# Fitting a helical minibinder to a DUF2199 protein

A tyrosine stands on a loop of the target, a DUF2199 domain-containing protein, with a tryptophan and a second tyrosine close by. An 83-residue minibinder meets this aromatic patch and its surroundings mainly through helices 2 and 3. None of these binders was made or tested, so all structures and binding effects are predictions.

Target sequence: MTDLVQLKFKRNRGWPWPEVSFGLTPMYGEDGWCHACGVPNGPQTGSLVLQRKSMRPEGGWVPYWHYDSPCVGEKAADAIRGRFAVELREVQWHASSPGRAFQILIPVVGERWFAPEGLEKKGLEHHGRAGAQCADCGVWRWVPLDFGILPPMIDPGILAGHDVAASPEWFGDGLMAFRQWLMNPELAAIIAEASPRDFVVKKPVELTGAEGTDPVWHPGGGSS

Starting binder: MEFTLEEVLELLYNMPSKRFAKIMEKMNKSSDDSDEIDDIFALFHDIWFGYRFFGELPDIEEYIEDYGVSEETLLKVANEYFQ

Each mutant is built from and compared with the parent sequence, the best design so far. Mutations are always in the binder and carry forward only where stated.

## Helix 2 and the aromatic face of helix 3

Problem: What happens with Y13E in helix 1 and M24L in helix 2?

Solution: The pair is predicted to be neutral. Position 13 makes no lasting contact either way, and leucine, hydrophobic like methionine, still rests against target Trp15.

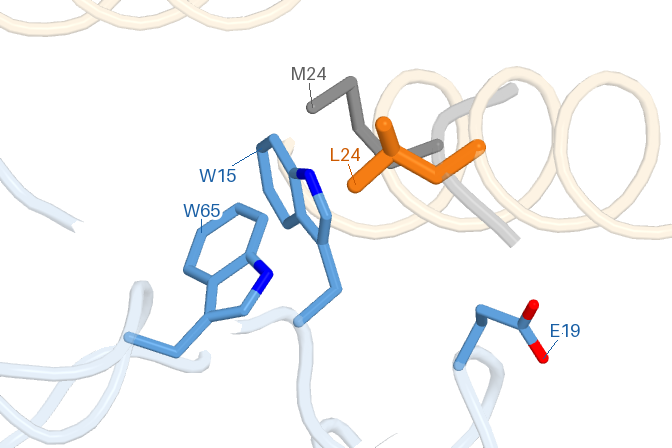
M24L near target Trp15, Glu19 and Trp65, with the old side chain overlaid in gray, the new in orange and target residues in blue. Only one of the repeated predictions is pictured each time, with dashes for its possible hydrogen bonds; the text goes by what most predictions agree on, which may be fewer bonds.

Problem: How does K18L in helix 2 fare with F49M in helix 3?

Solution: Predicted affinity is about the same. Position 18 stays unengaged. Binder Phe49 touches target Phe9, Tyr67 and Met176, whereas methionine keeps only Tyr67. The shifted pose adds polar contacts with target Lys53 and Arg11, which may compensate.

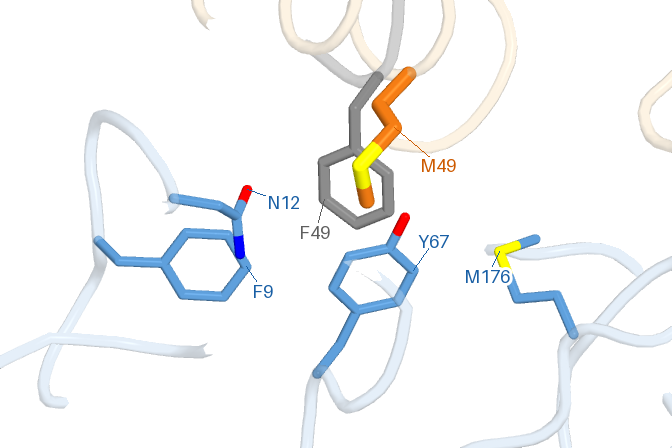
F49M with target Phe9, Tyr67 and Met176.

Problem: Do D35A and F54Y, at opposite ends of helix 3, matter?

Solution: They are predicted to be tolerated. Alanine gives up only a glancing contact with target Ser54. Although the pose shifts, tyrosine preserves the ring's packing against target Lys8 and Asp146.

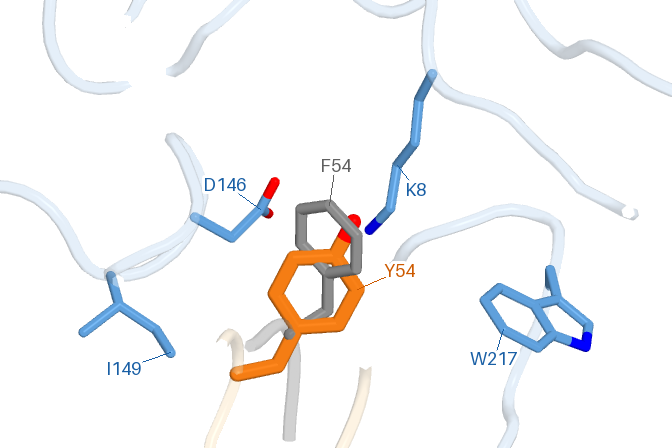
F54Y beside target Lys8 and Asp146.

Problem: What about larger rings in helix 3, H45Y and Y51W?

Solution: The mutant scores level with the parent sequence. Binder His45 hydrogen-bonds to target Asn12 and Tyr67; in a shifted pose, tyrosine bonds to the backbone of target Trp65 instead, perhaps an even trade. Neither ring at 51 engages the target.

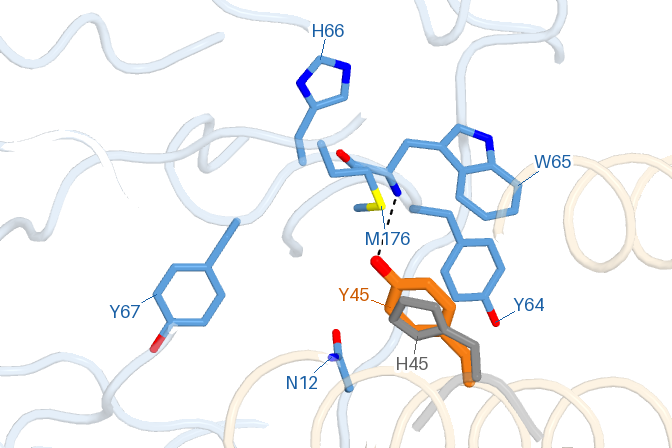
H45Y among target Asn12, Tyr64, Trp65 and Tyr67.

Problem: What follows from F54D with L57Y in the adjoining loop?

Solution: Predicted affinity hardly changes. Aspartate loses target Lys8 and sits near the like charge of target Asp146, while position 57 stays unengaged. A ring at 54 thus appears dispensable.

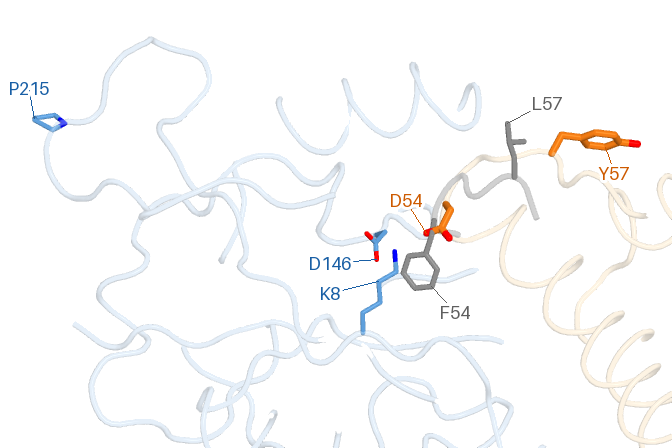
F54D and L57Y with target Lys8, Asp146 and Pro215.

## Polar contacts and the packing beside them

Problem: How do S17R in helix 2 and A42G in helix 3 compare?

Solution: They score below the parent sequence, and no reliable complex emerges. Arginine may not fit where binder Ser17 hydrogen-bonds to target Asp173, or glycine may loosen the helix near target Tyr64.

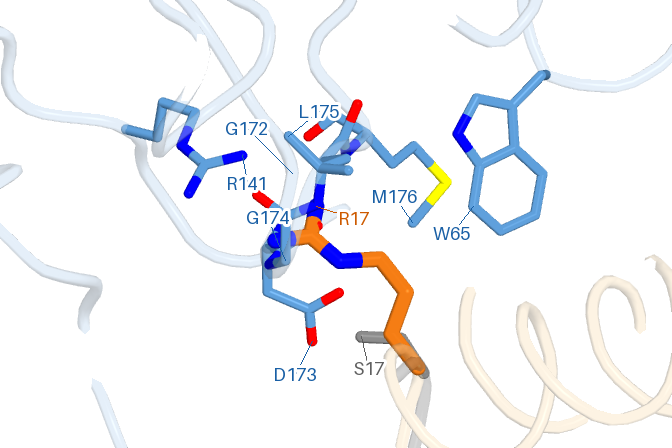
S17R overlaid on the parent pose, near target Asp173 and Leu175.

Problem: What do D38A, H45F, Y51W and F53M do to helix 3?

Solution: The set is predicted to be damaging, and the binder's placement becomes uncertain. Alanine and phenylalanine cannot supply the side-chain hydrogen bonds to target Ser54, Asn12 and Tyr67, a plausible but unisolated cause.

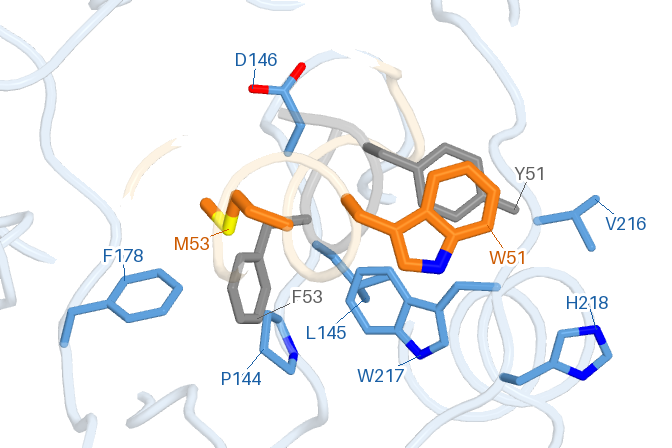
F53M and Y51W with target Pro144, Phe178 and Trp217.

Problem: What is the effect of Y13L, F49V and the loop mutation G55S?

Solution: It is a predicted loss, with no dependable pose. Valine is short and a poor helix former, so it may miss target Tyr67, which phenylalanine and methionine both reach. The other positions lack steady contacts in the parent but could contribute.

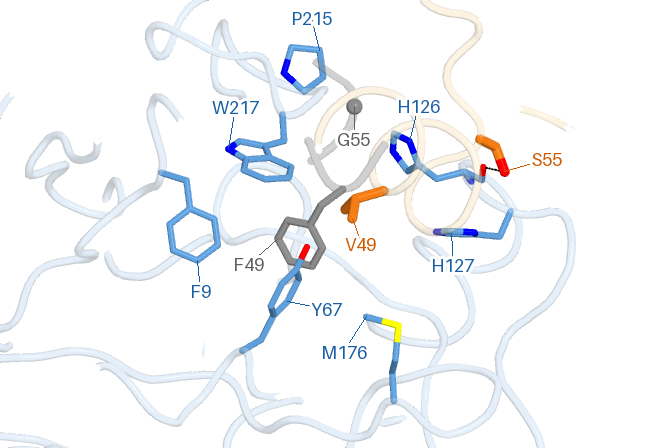
F49V and G55S with target Phe9, Tyr67 and His126.

Problem: Where does a mutant carrying D38Q, F49M and F53M rank?

Solution: It scores alongside the parent sequence. Binder Gln38 loses the hydrogen bond to target Ser54, but binder Asp33 takes it up as the pose shifts. Both methionines keep hydrophobic contacts, 49 with target Tyr67 and Met176, and 53 with target Pro144 and now Phe178.

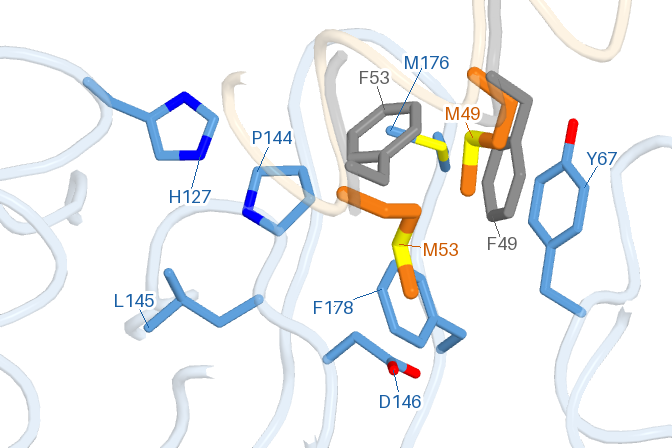
F53M and F49M with target Tyr67, Pro144, Met176 and Phe178.

Problem: What comes of N14R in helix 1, N28S in helix 2 and E56L in a loop?

Solution: Predicted affinity is lower, and the binding mode is unresolved. Leucine cannot keep binder Glu56's salt bridge to target Lys8, and serine may lose binder Asn28's packing against target Trp15. Either could matter.

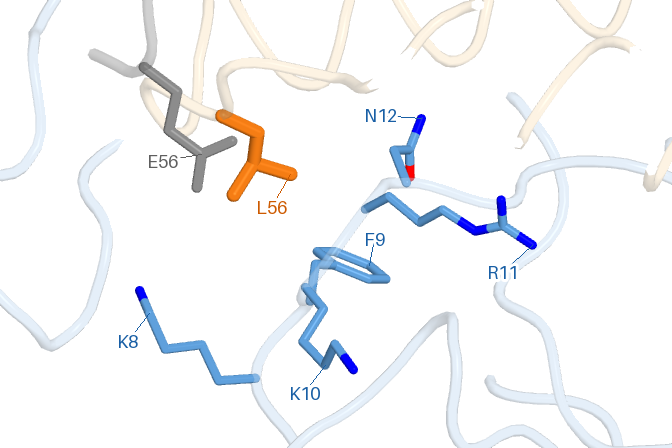
E56L near target Lys8 and Lys10.

Problem: How does the binder respond to M27V in helix 2 plus H45R?

Solution: The pair is predicted to be deleterious, leaving no trustworthy pose. Long, charged arginine may fit poorly where histidine nestles against target Tyr64 and Tyr67, while valine may fall short of target Trp15.

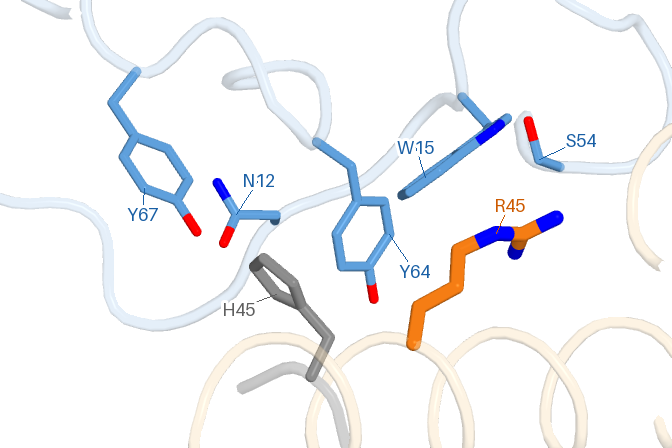
H45R among target Asn12, Tyr64 and Tyr67.

Problem: What if M24L and F53M are combined?

Solution: The result is predicted to be neutral. Leucine keeps target Trp15 and adds Glu19 and Trp65, while methionine keeps target Pro144 but loses Met176. Both positions seem to accept other hydrophobic side chains.

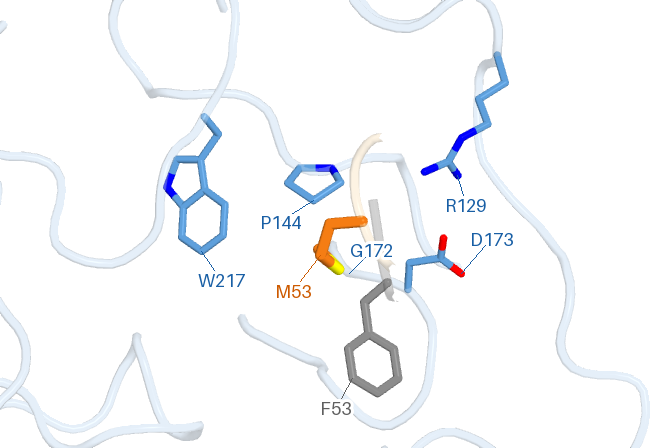
F53M, with the parent overlaid, near target Pro144 and Asp173.

Problem: How do K29H in helix 2, H45E, and Y63N in helix 4 fare?

Solution: They score below the parent sequence and cannot be placed reliably. Only position 45 has substantial contacts beforehand, so losing its ring against the target's tyrosines is the likeliest explanation.

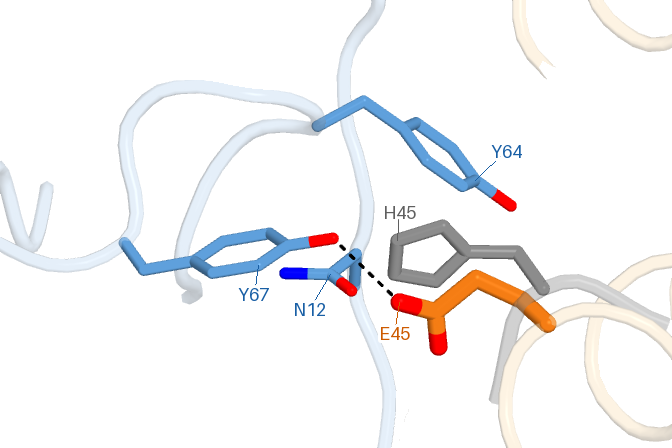
H45E with target Asn12, Tyr64 and Tyr67.

## Along helix 3 and its flanks

Problem: What results from A21M in helix 2, D46N in helix 3 and G55R?

Solution: Predicted affinity is higher, and this mutant becomes the parent sequence. In a shifted pose, methionine keeps alanine's contacts with target Phe22 and Trp65 and also reaches Met176. Asparagine, which unlike aspartate can donate hydrogen bonds, engages the target backbone at Lys10 and Arg11. Where glycine has no steady contact, arginine lies against target His126 and His127 and bonds to the His126 backbone. Any of the three may contribute.

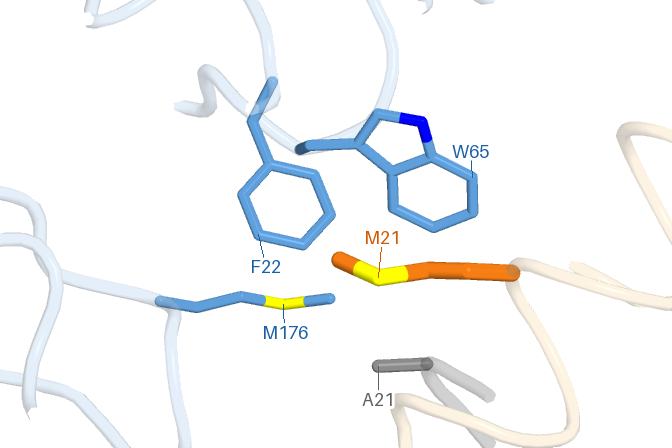
A21M with target Phe22, Trp65 and Met176.

Problem: On this background, what do A42D and H45Y do?

Solution: They bring a predicted loss. Aspartate gains a hydrogen bond to target Tyr64, but tyrosine trades histidine's bond and packing with target Tyr67 for a bond to the Trp65 backbone. H45Y is tolerated in the earlier mutant, so context may matter; the contacts alone do not settle it.

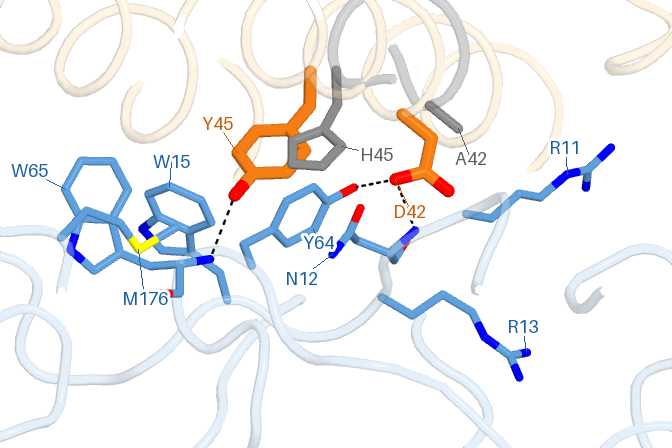
H45Y and A42D near target Asn12, Tyr64 and Trp65.

Problem: What happens when helix 3 takes F41M and R52W?

Solution: The pair is predicted to be advantageous and is carried forward. Binder Arg52's salt bridge to target Asp173 disappears, but tryptophan hydrogen-bonds to that aspartate and packs among target Tyr67, Pro144, Met176 and Phe178. A broad ring with an NH donor seems suited to this acid-edged hydrophobic patch. Binder Met41 reaches target Trp17 and may share the credit.

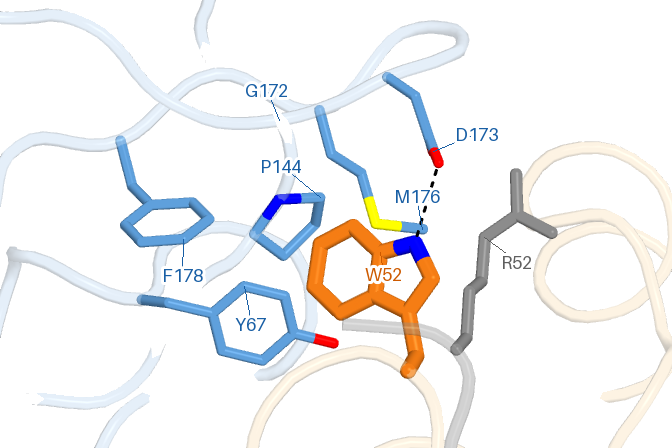
R52W among target Tyr67, Pro144, Asp173, Met176 and Phe178.

Problem: How do G50N and F53I, late in helix 3, compare?

Solution: They score above the parent sequence, and both are kept. Isoleucine retains the packing against target Pro144, Leu145, Asp146 and Phe178, while its backbone hydrogen bond moves from target Asp146 to His127. Position 50 stays unengaged. The pose shifts, pairing binder Asp39 with target Arg11 but parting binder Ser17 from target Asp173, so the gain may reflect overall fit.

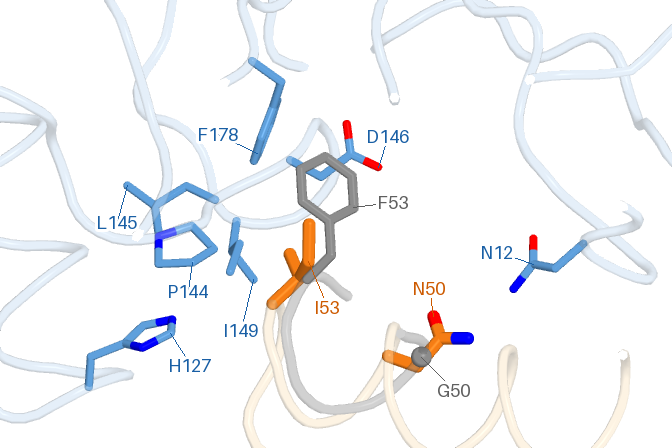
F53I and G50N with target His127, Pro144, Asp146 and Phe178.

Problem: What about D38Q and A42D, with E62A and Y63L in helix 4?

Solution: The set is predicted to be beneficial and is retained. Glutamine gives up a salt bridge to target Lys53, while aspartate exchanges alanine's packing for a hydrogen bond to target Tyr64. Binder Ser17 regains target Asp173, and neither helix 4 position makes steady contact. A42D also occurs in a lower-scoring mutant, so its bond alone does not ensure a gain.

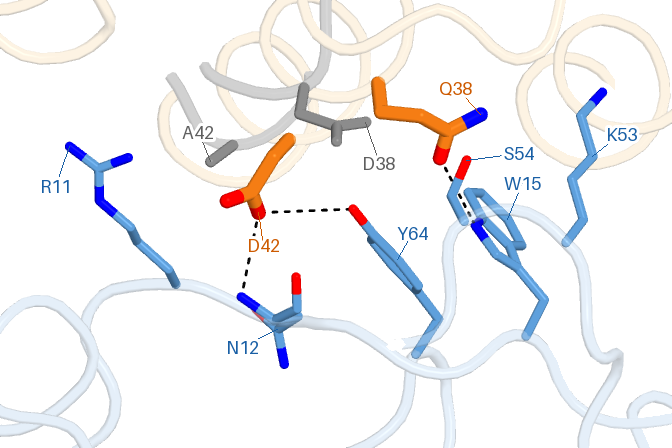
A42D and D38Q with target Lys53, Ser54 and Tyr64.

## The whole interface

This last mutant is the best overall, scoring far above the start with a confidently predicted interface.

Final binder: MEFTLEEVLELLYNMPSKRFMKIMEKMNKSSDDSDEIQDIMDLFHNIWFNYWIFRELPDIEALIEDYGVSEETLLKVANEYFQ

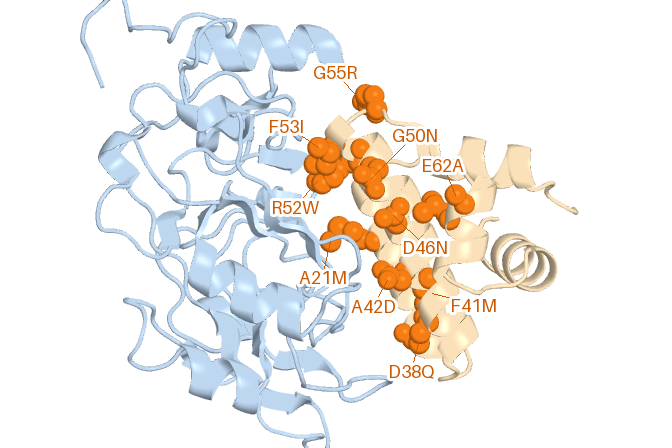
The final complex, with the target pale blue, the binder pale orange and side chains changed from the start as orange spheres.

The predictions favor a binder whose helix 3 carries the interface, although mutations arrive in groups and individual roles are inferred. Binder His45 offers both a ring and hydrogen bonds to target Asn12 and Tyr67. Position 49 suits a large hydrophobic side chain, 52 a tryptophan reaching target Asp173, and 53 a hydrophobic one such as isoleucine against target Pro144.

Around this core, the favored binder has small, polar Ser17 beside target Asp173, Met21 against target Phe22 and Trp65, and hydrogen bonds from Asp42, Asn46 and Arg55. Binder positions 24 and 54 appear more permissive. The predictions argue against charged residues or phenylalanine at 45, valine at 49, and arginine at 17 combined with glycine at 42.